# Fitting a helical minibinder to a Gloeobacter protein

An exposed hydrophobic surface poses an awkward chemical problem. Its leucines and valines offer plenty to bury but few directional interactions to fix a partner in place, while the charged side chains and backbone groups around them need either water or a good substitute. The site here, on a putative restriction endonuclease domain-containing protein from Gloeobacter, had this mixed character, with much of it made of loops.

The target sequence: MIARLKQSLLGWVEPLGLGVVLDRGGCNATAPDLAFLAMNRLRNAPFRLGLPVPDLVVKVESAPSQREALTRQIQSWLDRGVVVCLLVETWAKTVSIFREGQVVTLGLEEVLSLPEILPGWEWKLAAL

The starting design, an 89-residue minibinder: MRRLYKRYARRARRLKAEIGDDPEKQELMEALEVYLDIFRNLVDQLERAEELAKTGIHPGRIARIIEAKKEALAQRKKIIEAHLRAIAN

The predicted pose of the binder on its target:
Amino acid sequence: MIARLKQSLLGWVEPLGLGVVLDRGGCNATAPDLAFLAMNRLRNAPFRLGLPVPDLVVKVESAPSQREALTRQIQSWLDRGVVVCLLVETWAKTVSIFREGQVVTLGLEEVLSLPEILPGWEWKLAAL
Amino acid sequence: MRRLYKRYARRARRLKAEIGDDPEKQELMEALEVYLDIFRNLVDQLERAEELAKTGIHPGRIARIIEAKKEALAQRKKIIEAHLRAIAN
């Protein structure tokens, strides 16, 4: 499921040169499961160590007991300048979209789009 | 610039094997790998532009493209070297 989302993002981002999609492969336990950094952020980043703040962060919620900790983490990312956070709620088969001051939850019958950071990209939510 | 990329990539590979599970160095390595990929893509673009220059077609435009790519590579060299140094320490 998260792998299908990663492939959709890469398939859109790489041919158009829009930025970089990062996965959890080398990350620590508090890192996002996926991140997208727009090329504009990468080009304009100050000459300092590390990557700039991503435009998009994705985190998987495997059980409802994780919600409090994940929500705090998401708020921290939004406070630091992440534009959109997605919470993929595998236990409920939903995706919650966190933006500053709002949360929208989508079910399997709906289409995810993030026009503010990925104009033209769409993701049809599929059954887990 | 191709040889420089290969030297940076080789050094990054050696460092990656040495840092283990250190979370700070893992984050720096992730960043370094992103910046190396950007550098490699710019090298590819520069080489294509240099091949086009041999054709003599649009020589002023191709010359400007080559100079812009060289400047972008110089900027990326600085950030890559800073990351290599920080990871090694």

All structures and binding outcomes here came from computation, and none was measured.

The starting binder met the target with its second and third helices. Binder V34 and I38 lay against the target's L42, while binder A31, Y35, I79 and H83 lined the target loop from F47 to L51. A script chose the mutations, and each mutant was compared with the best design so far, called the template.

## Mutant 1: R10K and Q75R

Binder R10, in the first helix, made no lasting contact with the target, while Q75, in the third, rested against the target's F47. The verdict on R10K with Q75R was neutral for predicted binding. Neither new side chain engaged the target consistently, so losing the glutamine's contact apparently cost little. The starting design remained the template.

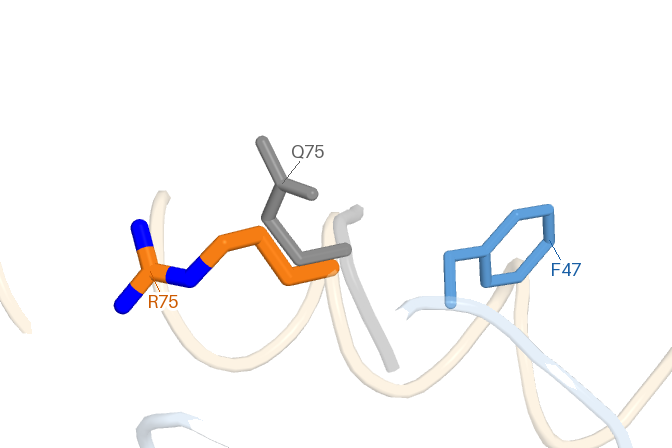
Q75R near the target's F47, with the old side chain in gray, the new one in orange and target residues in blue. The close-ups each come from a single predicted structure, whose polar contacts are dashed; the description keeps to bonds found in a majority of the models.

## Mutant 2: N41S and Q75R

Binder N41, in the second helix, had no regular partner on the target, and Q75 again started against target F47. With N41S and Q75R introduced, predicted affinity rose sharply, and both mutations entered the template.

The binder settled into a different pose. S41 met the target's V20, while R75 lay along target R43 and N44 and hydrogen-bonded to the backbone of A45. Binder V34 left the target's V20 and, with Y35, traded target L51 for P52. Binder D37 formed a salt bridge with target R24. Since Q75R had not helped in mutant 1, the small serine may have allowed a seating that arginine could then secure, though N41S was never tested alone.

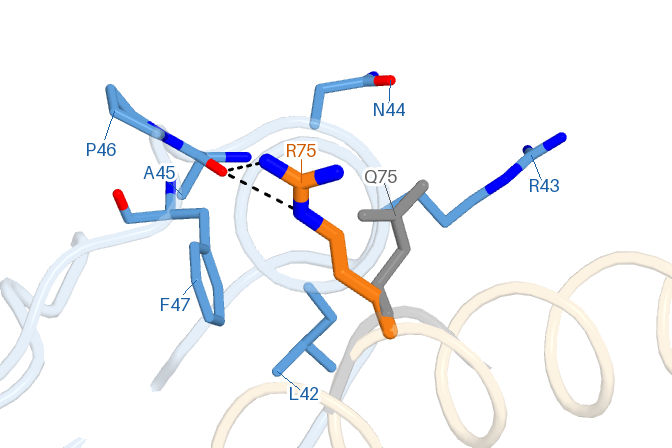
Q75R beside target residues L42 to F47, with the old binder laid onto the new pose.

## Mutant 3: L42M and R75F

The binder's L42 touched target V20, and its R75 held the target stretch from R43 to A45. With L42M and R75F, modelled binding weakened greatly. M42 lost hold of the target, F75 turned to target F47, and the pose slid back toward the starting arrangement, breaking the bridge from binder D37 to target R24. A phenylalanine side chain cannot donate arginine's hydrogen bond, a plausible cause, but methionine may share the blame. The template stayed.

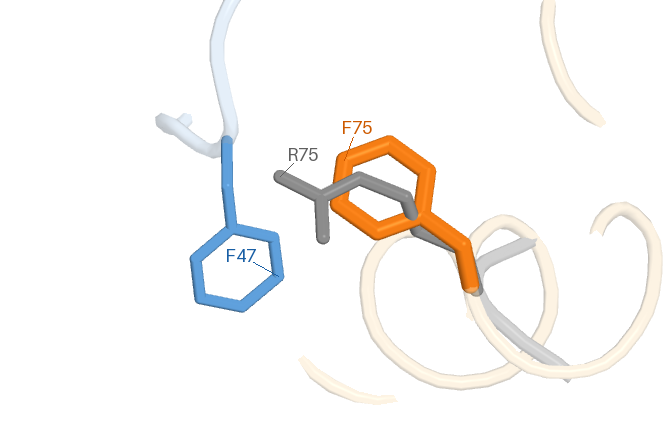
R75F beside the target's F47, with the old binder laid onto the new pose.

## Mutant 4: Y8F and K69E

Binder Y8 sat away from the interface in the first helix, and K69, in the third, grazed the target's G17 and M39. The call on Y8F with K69E was a large predicted loss, and both were discarded. Neither new residue held the target. The pose moved, binder V34 and Y35 left target P52, and binder E30 replaced D37 as the partner of target R24. The charge reversal or a disturbance within the binder could have been responsible.

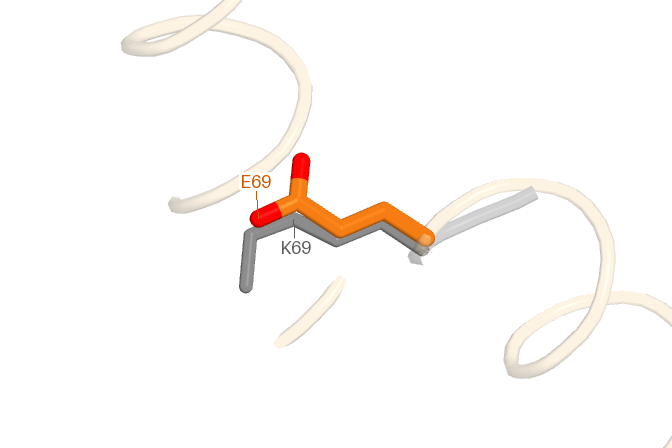
K69E, with the old binder laid onto the new pose and no target residue close enough to draw.

## Mutant 5: K6Y

Binder K6, also in the first helix, had no stable target contact. With K6Y introduced, computed affinity held steady. The tyrosine found no partner either, which probably explains the indifference, and it was not kept.

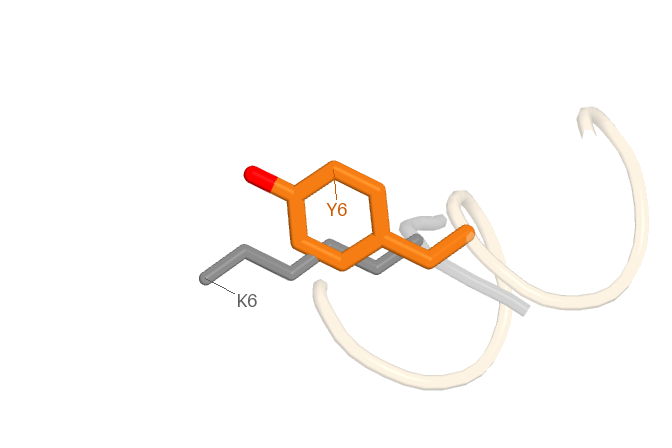
K6Y, with no target residue near enough to appear.

## Mutant 6: A31L

Binder A31, in the second helix, nestled against the target's G50 and L51. With A31L, predicted binding fell steeply, and the mutation was dropped. No reliable pose emerged, so the new contacts were unknown. Glycine lets a neighboring helix come right up to the backbone, and that close approach probably suited a methyl group better than a leucine.

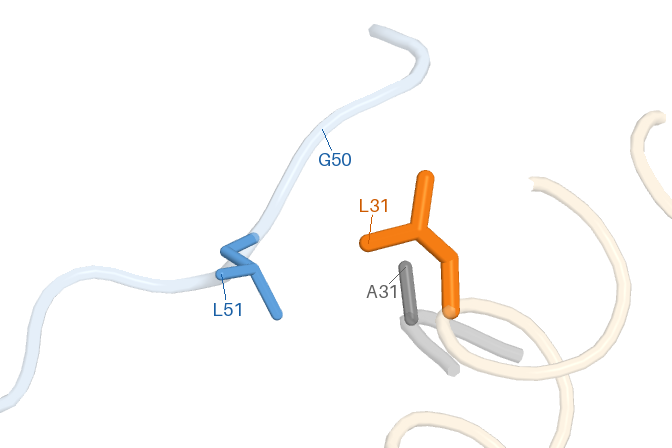
A31L beside the target's G50 and L51.

## Mutant 7: S41R and H83E

Binder S41 touched target V20, while H83, in the third helix, lay against target L49 and hydrogen-bonded to the G50 backbone. For S41R with H83E, the verdict was a heavy predicted loss, leaving the template unchanged. Again the complex could not be placed with confidence. Arginine may have crowded the valine, or glutamate may have been a poor substitute for histidine beside a leucine and a backbone group.

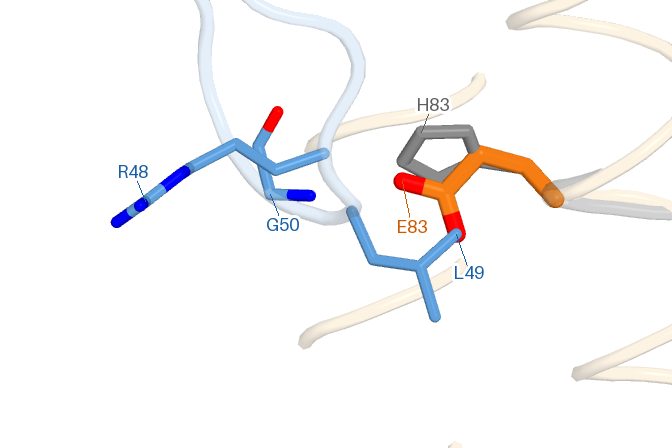
H83E near target R48, L49 and G50, with the mutant laid onto the earlier design's pose.

## Mutant 8: A31Y and K69W

Binder A31 sat against target G50 and L51, and K69 brushed target G17 and M39. With A31Y and K69W introduced, expected affinity dropped a long way. Y31 kept the alanine's partners, W69 spread over the target's G17, G19 and M39, and binder I38 exchanged target L37 for P52. The added bulk may have wedged the helices out of their best fit despite the extra contact. Neither mutation was retained.

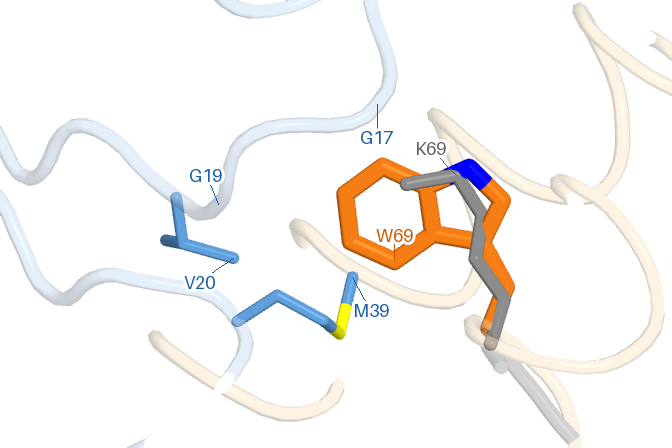
K69W beside the target's G17, G19, V20 and M39.

## Mutant 9: H58N

Binder H58 lay in the loop before the third helix, clear of the target. With H58N, modelled binding barely changed. Asparagine stayed clear too, as might be expected of a polar swap outside the interface, and the template kept its histidine.

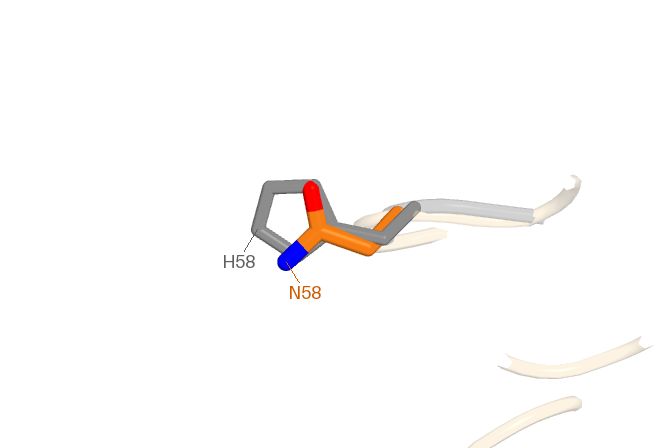
H58N, with no target residue within drawing range.

## Mutant 10: E30I

Binder E30, in the second helix, hydrogen-bonded to the target's N28. The prediction for E30I came out neutral. Isoleucine gave up that bond and only skimmed target N28 and L51, suggesting that the bond was worth little, perhaps because water competed for it. E30 stayed.

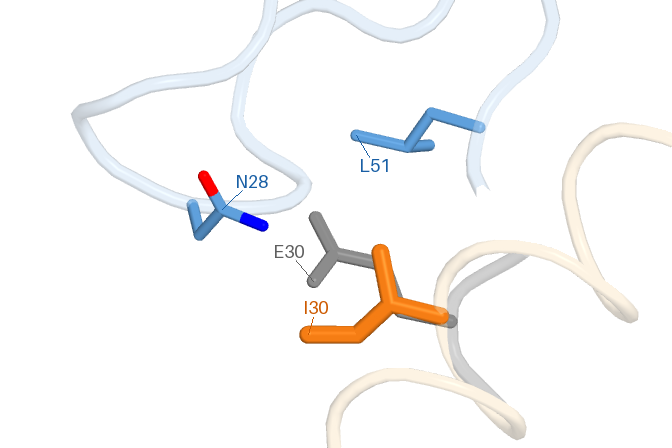
E30I near the target's N28 and L51.

## Mutant 11: R61K

Binder R61, early in the third helix, made glancing contact with target P15 and L16. With R61K introduced, predicted affinity was essentially unchanged. Lysine preserved the charge and lost a contact that was probably too faint to matter. It was not carried forward.

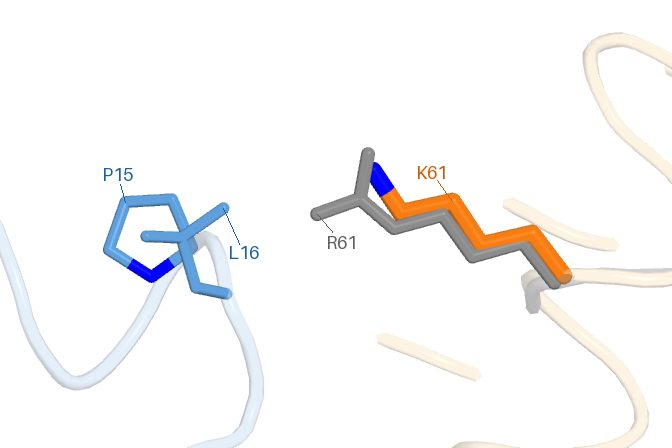
R61K near the target's P15 and L16.

## Mutant 12: S41L and K78L

Binder S41 met target V20, and K78, in the third helix, leaned on target F47. With S41L and K78L, computed binding weakened severely, and the pair was set aside. L78 still reached the phenylalanine, but L41 had no dependable contact, and the pose shifted as in mutant 4. Every mutant that enlarged S41 fared badly, consistent with a need for a small residue, although each carried a second mutation.

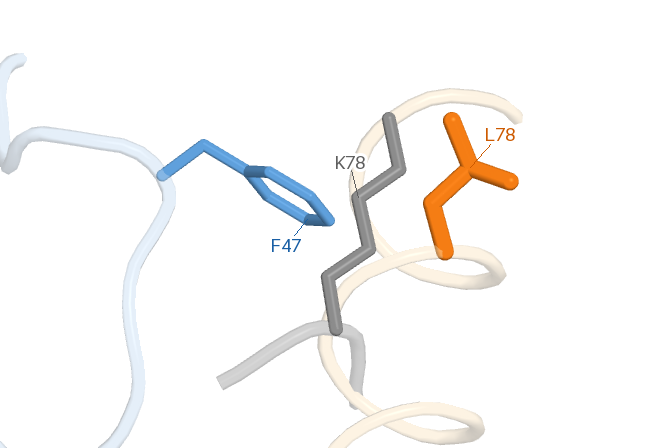
K78L beside the target's F47.

## Mutant 13: E71S

Binder E71, in the third helix, formed a salt bridge with the target's R43. The verdict on E71S was no real change in predicted binding. Serine still touched that arginine and hydrogen-bonded to it, so a neutral polar partner appeared sufficient. The template retained E71.

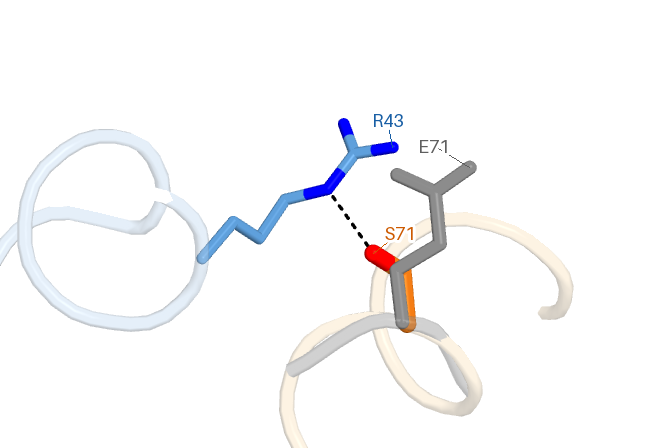
E71S beside the target's R43.

## Mutant 14: I38L

Binder I38, midway along the second helix, fitted against L22 and L37 on the target's strands. With I38L introduced, modelled affinity fell sharply. Leucine faced target M39 and L42 instead, and the binder moved, losing its contacts with target P52 and the bridge from its D37 to target R24. The two side chains are isomers, but isoleucine branches closer to the backbone, and that shape seemed to matter here. I38 stayed.

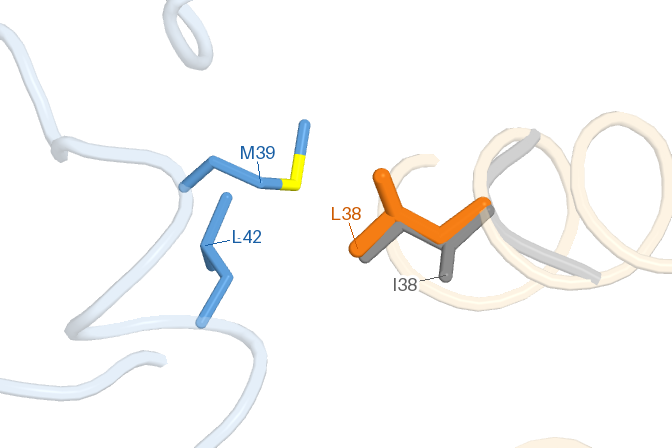
I38L beside target M39 and L42, with the old binder laid onto the new pose.

## Mutant 15: I79M

Binder I79, in the third helix, rested on target F47. With I79M, expected binding held level. Methionine kept that contact and also reached target R48, so this spot apparently accepted either hydrophobic shape. The template did not change.

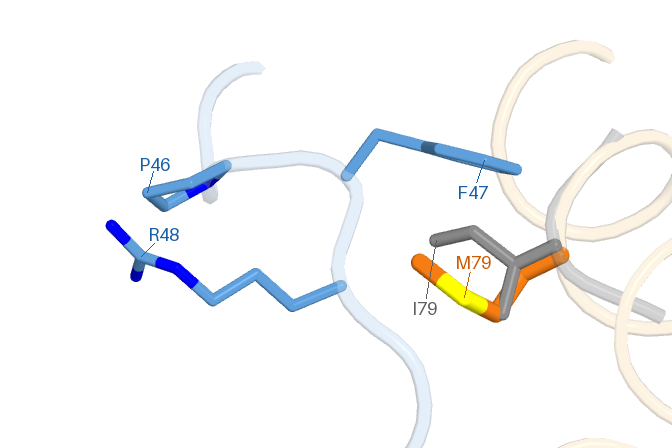
I79M near the target's P46, F47 and R48.

## Mutant 16: A31Y

The binder's A31 still faced target G50 and L51. On its own, A31Y was judged a clear predicted loss and was not adopted. Tyrosine touched the same residues, and binder I38 gained target P52, so the contacts alone did not explain the decline. Together with A31L, it suggested a space too tight for large side chains. The drop was smaller than in mutant 8, hinting that K69W had added harm of its own.

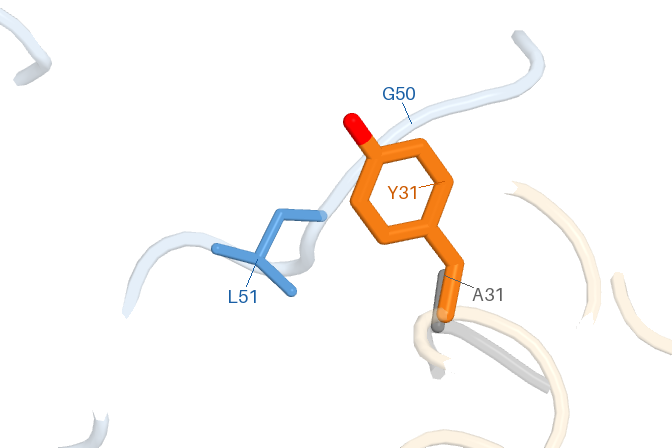
A31Y beside the target's G50 and L51.

## Mutant 17: R76I

Binder R76, in the third helix, lay against the target's L42 and hydrogen-bonded to its backbone. With R76I introduced, predicted affinity rose, and the mutation joined the template. Isoleucine only grazed target L42 and A45, but other residues closed in: binder I38 reached target L42, and binder R75 and I79 settled against target A45. Removing a long, charged side chain probably allowed a snugger fit that outweighed the lost hydrogen bond.

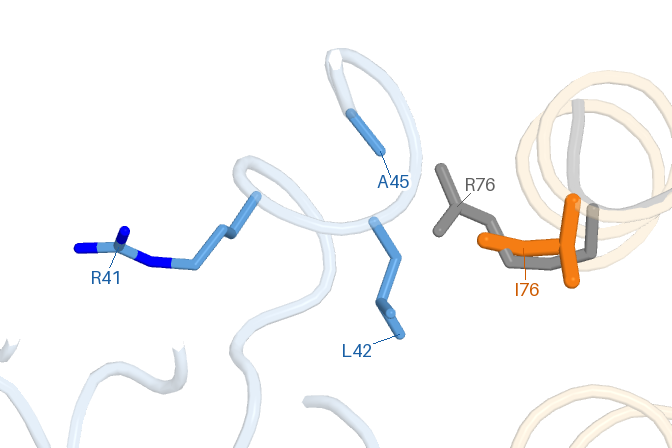
R76I near the target's R41, L42 and A45.

## Mutant 18: K69Q

Binder K69 still made only light contact with target G17 and M39. With K69Q, computed binding improved, and this mutant became the template. Glutamine merely brushed target M39, while the binder's L42 gained that same methionine and its I65 met target G17. A modest, uncharged side chain may have let these neighbors approach. That would fit the poor showings of charged glutamate and bulky tryptophan here, though neither was tested alone.

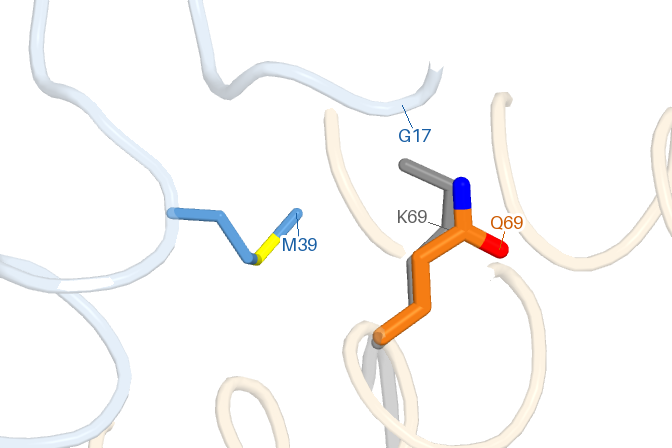
K69Q near the target's G17 and M39.

## The resulting design

The best design overall carried N41S, K69Q, Q75R and R76I. It was predicted to bind far better than the starting design, with a confidently modelled interface.

Its sequence: MRRLYKRYARRARRLKAEIGDDPEKQELMEALEVYLDIFRSLVDQLERAEELAKTGIHPGRIARIIEAQKEALARIKKIIEAHLRAIAN

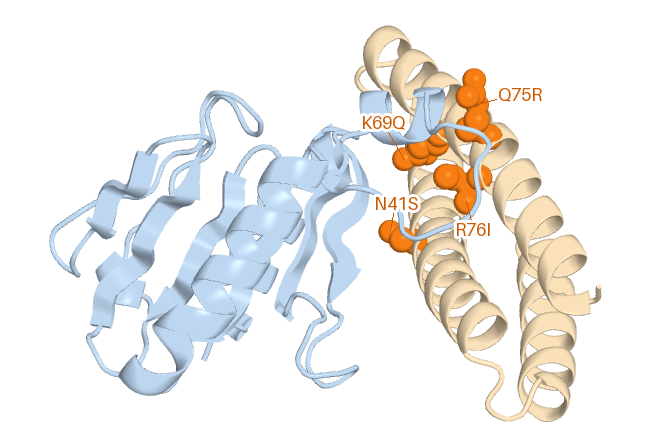
The final complex, with the target in pale blue, the binder in pale orange and the side chains that differ from the start as orange spheres.

## What this target wants

The predictions favored a close hydrophobic fit along the binder's second helix. That meant isoleucine at 38 against the target's V20, L22, L37 and L42, alanine at 31 against target G50 and L51, and probably a small residue at 41 beside target V20. The better pose also placed binder V34 and Y35 on target P52 and paired binder D37 with target R24, though those binder residues were never varied.

On the third helix, the models favored arginine at 75, in company with S41, hydrogen-bonding to the target backbone at R43 and A45. They preferred isoleucine to arginine at 76 and glutamine to lysine at 69, and accepted isoleucine or methionine at 79 against target F47. Binder H83, like Y35, bonded to the target's G50 backbone and seemed prudent to keep. The substitutions tried at binder positions 6, 30, 58, 61 and 71 made little difference.

The predictions argued against bulk at binder position 31 and leucine at 38. Less certainly, they disfavored large residues at 41, phenylalanine at 75, and glutamate or tryptophan at 69. Extra contact from a bigger side chain was no guarantee of better predicted binding, and the improvements each included a smaller residue that seemed to let its neighbors settle.